Q: What surface does this nanobody cover? Its target is a bacterial RelE/StbE family mRNA interferase toxin.

Target: MREVVTISSFKKDYKRLKRSGHYVMEELKNVVEQLANDEPLPEKYCDHALAGNLRNYRECHFKPDWLLVYQLQPNELVLVRTGSHSELF

Starting nanobody: EVQLVESGGGLVQAGGSLRLSCAASGFTFSDYNMYWYRQAPGKQRVVVASIYSSGSTLYSNSVKGRFTISRDNAKNTVYLQMNSLKPEDTAVYYCARMRLTPNGGRFHWGQGTQVTVSS

A: It covers target helices bearing Lys11, Tyr14, Lys15 and Leu28 through Asn37, plus nearby Met1, Val4, Thr6 and Glu39. Numbering runs sequentially along each chain. All structures and outcomes here are computed predictions, plausible but untested by measurement. Each mutant is compared with the baseline, the best design so far.

Q: What about aspartate in place of the binder's Leu100 and arginine in place of Pro102?

A: In CDR3, Leu100 nestles among target Tyr14, Leu28, Lys29 and Val32, while Pro102 meets Thr6, Lys11, Tyr14 and Lys15. Predicted binding is greatly reduced, with no reliable placement. Burying a carboxylate and putting arginine beside lysines could both hurt.

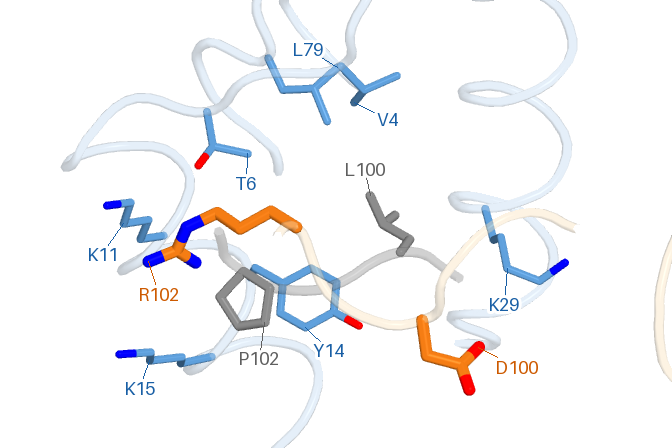
Aspartate in place of Leu100 and arginine in place of Pro102, overlaid near target Tyr14 and Lys15, with old side chains gray, new ones orange and target residues blue. In every panel, a dashed line is a polar contact in that particular model; only those that persist from model to model count as bonds in the text.

Q: And aspartate in place of Asn33, with glutamate in place of Pro102?

A: CDR1's Asn33 hydrogen-bonds to target Asn30 and Glu33. The modelled interaction gets much weaker, and the pose uncertain. Aspartate may repel Glu33.

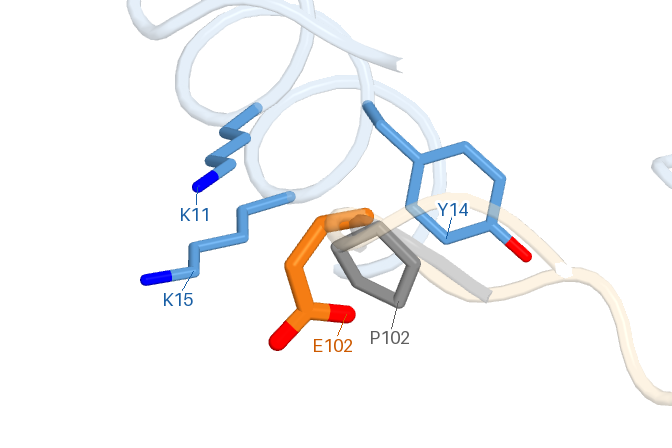
Glutamate in place of Pro102, near target Lys11, Tyr14 and Lys15.

Q: Asparagine in place of Tyr35, and glutamine in place of Gly104?

A: Tyr35 leans on and hydrogen-bonds to target Glu33; Gly104 grazes Val4 and Thr6. This is computed to be very unfavorable, leaving no dependable pose. Asparagine may be too short to reach.

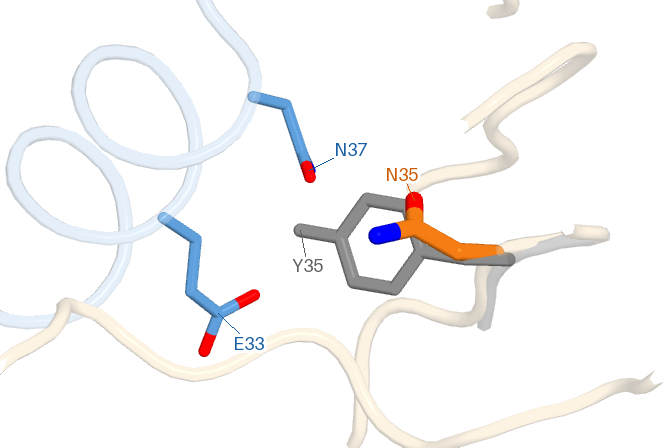
Asparagine in place of Tyr35, overlaid near target Glu33 and Asn37.

Q: Histidine in place of Asn103, and tryptophan in place of Gly104?

A: Asn103, like its neighbor, makes only light contact, with target Thr6 and Lys11. The mutant is far less likely to bind, by the model, and its placement is unclear. The loop may need glycine's flexibility.

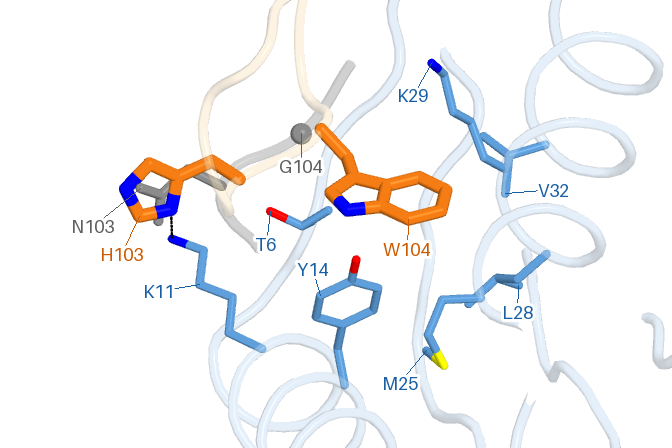
Histidine in place of Asn103 and tryptophan in place of Gly104, near target Thr6 and Tyr14.

Q: Histidine in place of Ser50, asparagine in place of Met98, and tyrosine in place of Phe107?

A: Ser50 hydrogen-bonds to target Glu39, Met98 rests against Glu33, and Phe107 against Met1. The trio is predicted to impair binding severely. Without a trustworthy pose, the cause stays open.

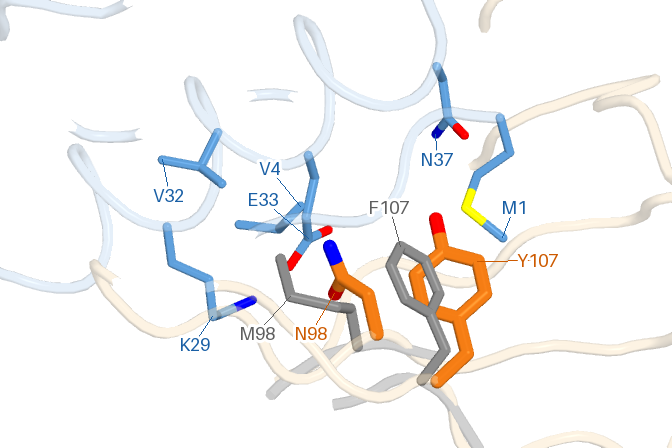
Asparagine in place of Met98 and tyrosine in place of Phe107, overlaid near target Met1 and Glu33.

Q: Methionine in place of Leu58, and glutamate in place of Phe107?

A: CDR2's Leu58 lies against target Glu39. Predicted binding is sharply reduced, with no settled pose. Glutamate probably suits the target's greasy Met1 poorly.

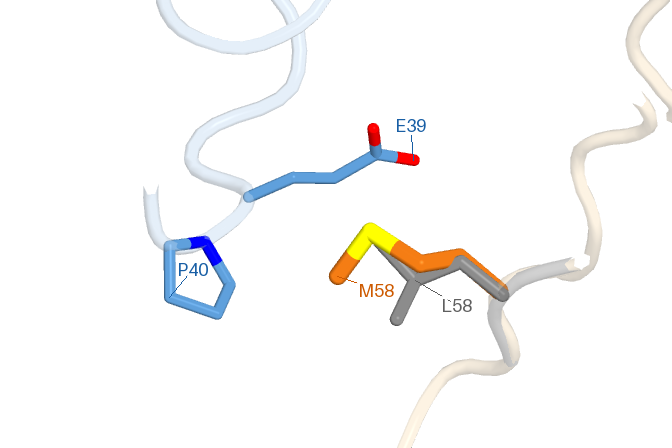
Methionine in place of Leu58, overlaid near target Glu39 and Pro40.

Q: Methionine in place of Tyr52, and aspartate in place of Met98?

A: CDR2's Tyr52 hydrogen-bonds to target Gln34 and Glu39. The modelled interaction gets far weaker, its geometry unresolved. Losing the hydroxyl or bringing an acid toward target Glu33 could explain it.

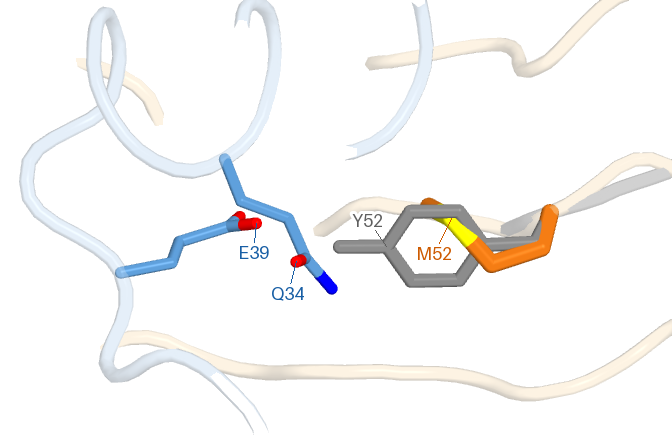
Methionine in place of Tyr52, overlaid near target Gln34 and Glu39.

Q: Glutamate in place of Tyr52 and isoleucine in place of Leu58, both beside target Glu39?

A: Predicted binding is reduced. Isoleucine keeps that contact, but glutamate only brushes target Gln34, and binder Ser50 loses its hydrogen bond. Repulsion from Glu39 is plausible.

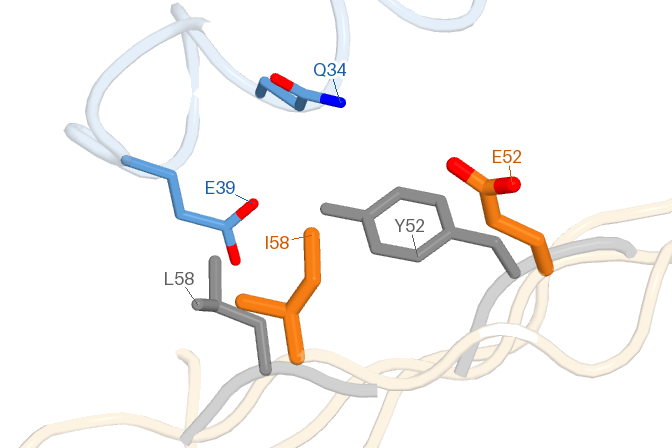
Glutamate in place of Tyr52 and isoleucine in place of Leu58, near target Gln34 and Glu39.

Q: Glutamate in place of both Arg99 and Pro102?

A: Arg99 has no steady partner; Pro102 sits by target Lys11 and Lys15. Predicted binding is improved, and both substitutions enter the baseline. Glu102 keeps proline's contacts, while Glu99 grazes target Lys29. Added negative charge may complement these lysines. Glu102's earlier setback may therefore reflect its companion, Asp33.

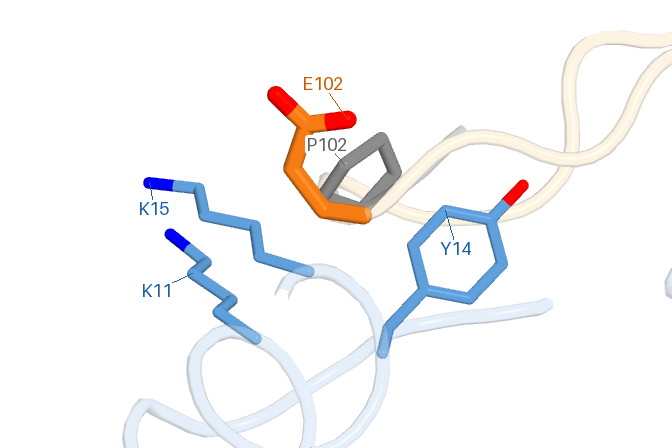
Glutamate in place of Pro102, beside target Lys11, Tyr14 and Lys15.

Q: Aspartate in place of Thr101, and histidine in place of Asn103?

A: Thr101 skims target Thr6 and Tyr14, and Asn103 skims Thr6 and Lys11. Predicted binding is essentially unchanged, so neither is kept. New backbone hydrogen bonds, from His103 to target Thr6 and Met98 to target Lys29, bring no evident benefit.

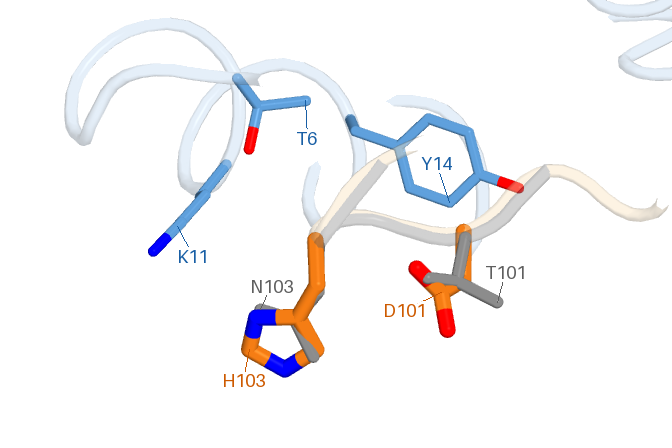
Aspartate in place of Thr101 and histidine in place of Asn103, near target Thr6, Lys11 and Tyr14.

Q: Asparagine in place of Tyr35, with leucine in place of both Thr101 and Phe107?

A: The originals touch target Glu33, Tyr14 (lightly) and Met1, respectively. This is computed to be highly unfavorable, with no credible pose. Losing Tyr35's hydrogen bond is again a suspect.

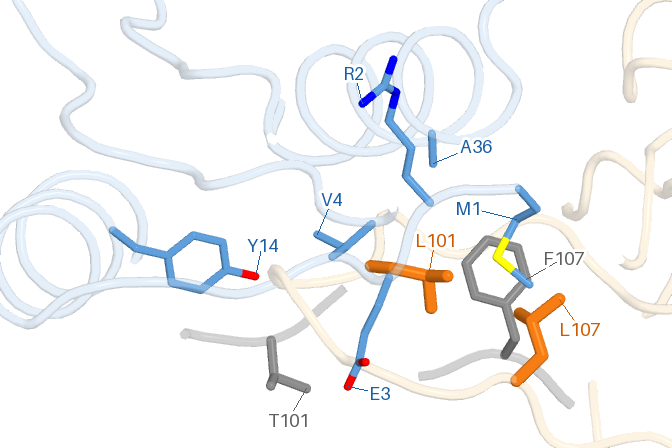
Leucine in place of Thr101 and Phe107, overlaid near target Met1, Val4 and Tyr14.

Q: Threonine in place of Tyr35, and tyrosine in place of Leu100?

A: Tyr35 holds target Glu33; Leu100, in its pocket, now also has a backbone hydrogen bond with target Tyr14. The pair is predicted to impair binding greatly, and placement is uncertain. Threonine may fall short, and tyrosine may crowd the pocket.

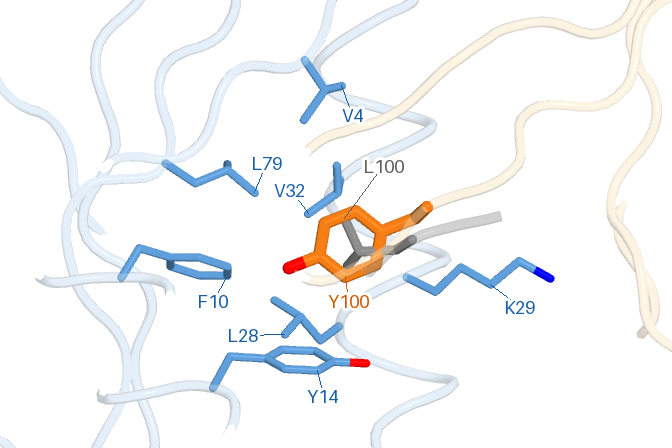
Tyrosine in place of Leu100, near target Tyr14, Leu28 and Val32.

Q: Glycine in place of Tyr52, and valine in place of Thr101?

A: Tyr52 hydrogen-bonds to target Glu39, whereas Thr101 hardly engages. The mutant is much less likely to bind, by the model, and lacks a clear pose. Removing tyrosine's side chain seems the likelier cause.

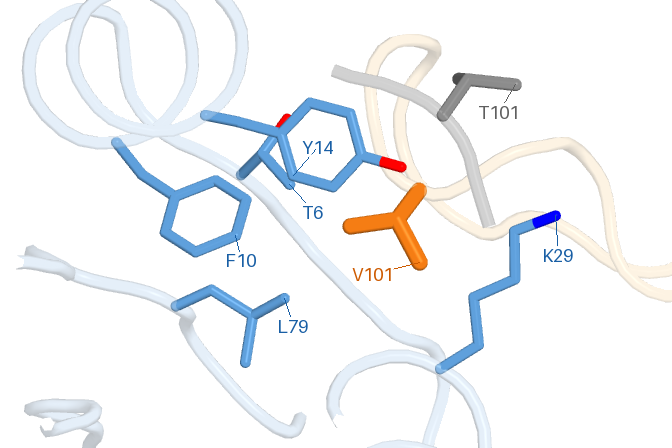
Valine in place of Thr101, near target Thr6, Phe10 and Tyr14.

Q: Aspartate in place of Asn103, and leucine in place of Phe107?

A: Asn103 brushes target Lys11, and Phe107 covers Met1. The modelled interaction gets stronger, making this the baseline. Asp103 forms a salt bridge with Lys11, and Leu107 still meets Met1. The bridge may help offset lost contacts from framework residues Tyr37 and Val47, though neither substitution is isolated.

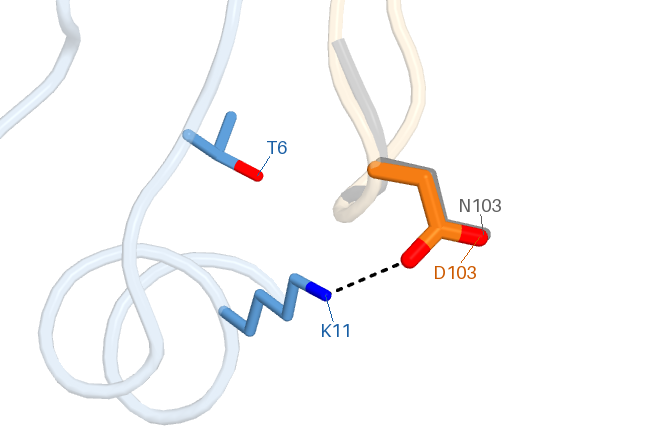
Aspartate in place of Asn103, near target Thr6 and Lys11.

Q: Valine in place of Glu102 and glutamine in place of Asp103, the acids beside the target's lysines?

A: Predicted binding is about the same, and the baseline stays. Val102 preserves the packing and backbone bond, while Gln103 hydrogen-bonds to target Thr6 and Lys11. Neither charge appears essential.

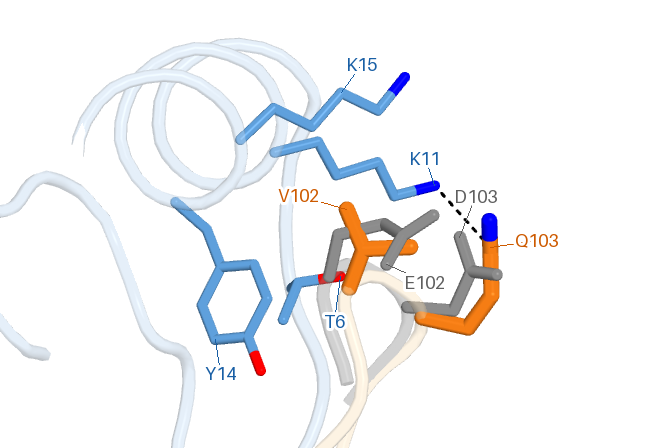
Valine in place of Glu102 and glutamine in place of Asp103, near target Thr6, Lys11 and Lys15.

Q: Arginine in place of Asp31, tryptophan in place of Met98, and valine in place of Arg106?

A: Asp31 sits near the like-charged target Glu26, Met98 touches Glu33, and Arg106 has no steady partner. This is computed to be favorable, and all three join the baseline. Arg31 forms a salt bridge with Glu26, Trp98 spans target Met1, Val4, Lys29, Val32 and Glu33, and Val106 stays unengaged. Binder Glu102 also gains a salt bridge to target Lys15, and Tyr35 a hydrogen bond to Asn37. Relieved repulsion and fuller packing may both contribute.

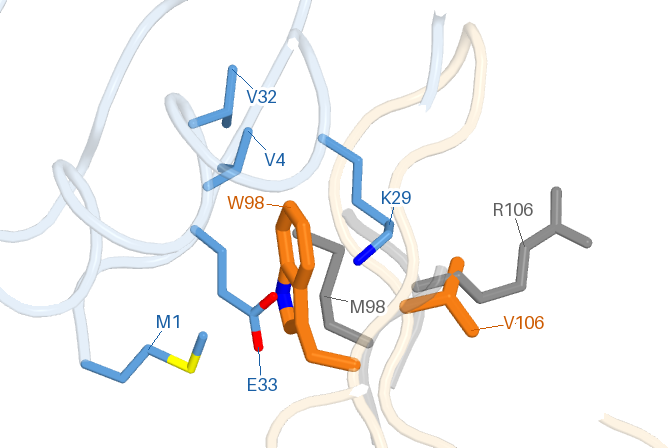
Tryptophan in place of Met98 and valine in place of Arg106, with target Met1, Val4 and Val32.

Q: Aspartate in place of Glu102, and glutamine in place of Asp103?

A: The originals pair with target Lys15 and Lys11. Predicted binding is practically unchanged, so the baseline holds. Asp102 retains its salt bridge and Gln103 hydrogen-bonds to Lys11, apparently an even trade.

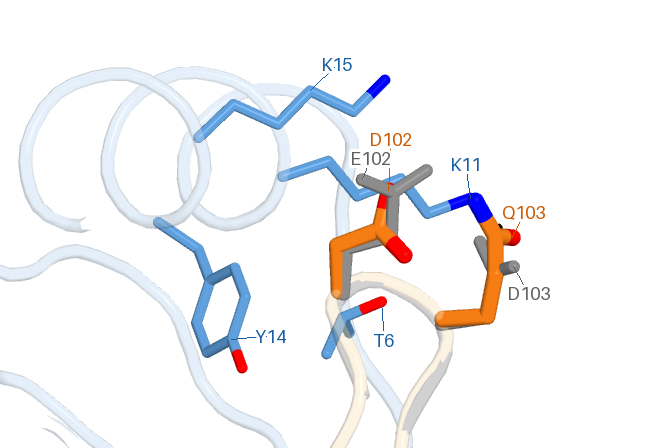
Aspartate in place of Glu102 and glutamine in place of Asp103, near target Lys11 and Lys15.

Q: Phenylalanine in place of Tyr52, and isoleucine in place of Gly105?

A: Tyr52 now hydrogen-bonds to target Asn37, and Gly105 pairs backbone to backbone with Val4. Predicted binding is greatly reduced. Both newcomers make packing contacts, but those hydrogen bonds vanish, and Trp98 loses target Val4, Lys29 and Val32. Isoleucine's bulk may displace CDR3, and the missing hydroxyl may matter too.

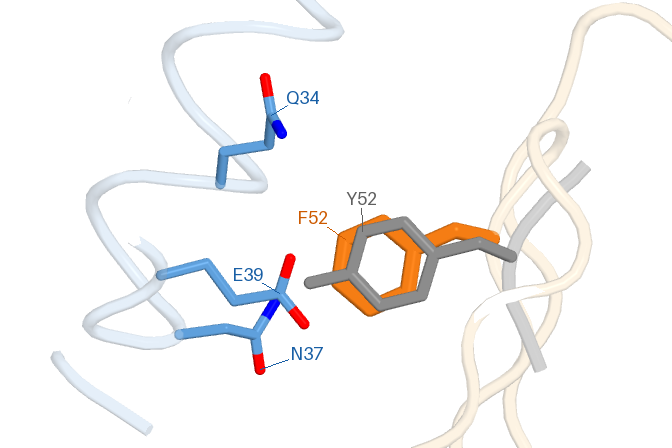
Phenylalanine in place of Tyr52, near target Gln34, Asn37 and Glu39.

Q: Which design comes out best overall?

A: The baseline carrying Arg31, Trp98, Glu99, Glu102, Asp103, Val106 and Leu107. Its predicted binding is greatly improved over the start, with a confidently modelled interface.

Final nanobody: EVQLVESGGGLVQAGGSLRLSCAASGFTFSRYNMYWYRQAPGKQRVVVASIYSSGSTLYSNSVKGRFTISRDNAKNTVYLQMNSLKPEDTAVYYCARWELTEDGGVLHWGQGTQVTVSS

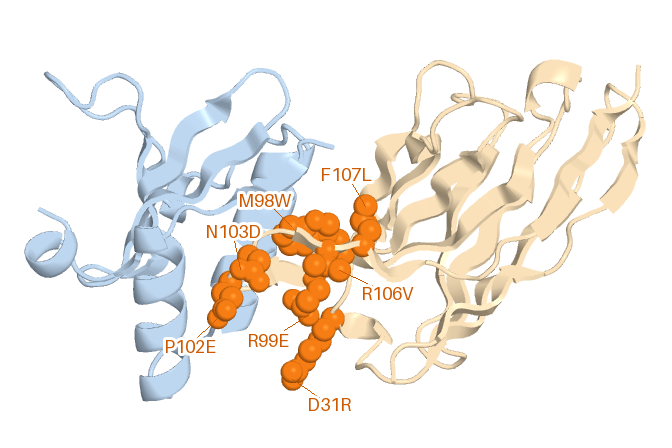
The final complex, target pale blue and binder pale orange, with substituted side chains as orange spheres.

Q: What does this target want from a binder?

A: The predictions favor a hydrophobic CDR3 center, Trp98 and Leu100, around target Val32, with Gly105 bonding to Val4's backbone. They favor hydrogen-bonding Asn33, Tyr35 and Tyr52 facing target Glu33 and Asn37, an aliphatic residue at 58, and a positive residue at 31 opposite target Glu26. Acids at binder positions 102 and 103 suit the target's lysines, though neutral residues that keep contact serve about equally.

They disfavor acids near target Glu33 or Glu39, shrinking the binder's interface tyrosines, charge at 100 or 107, and extra bulk at 100, 104 or 105. Because the substitutions come in groups, each of these preferences remains an inference.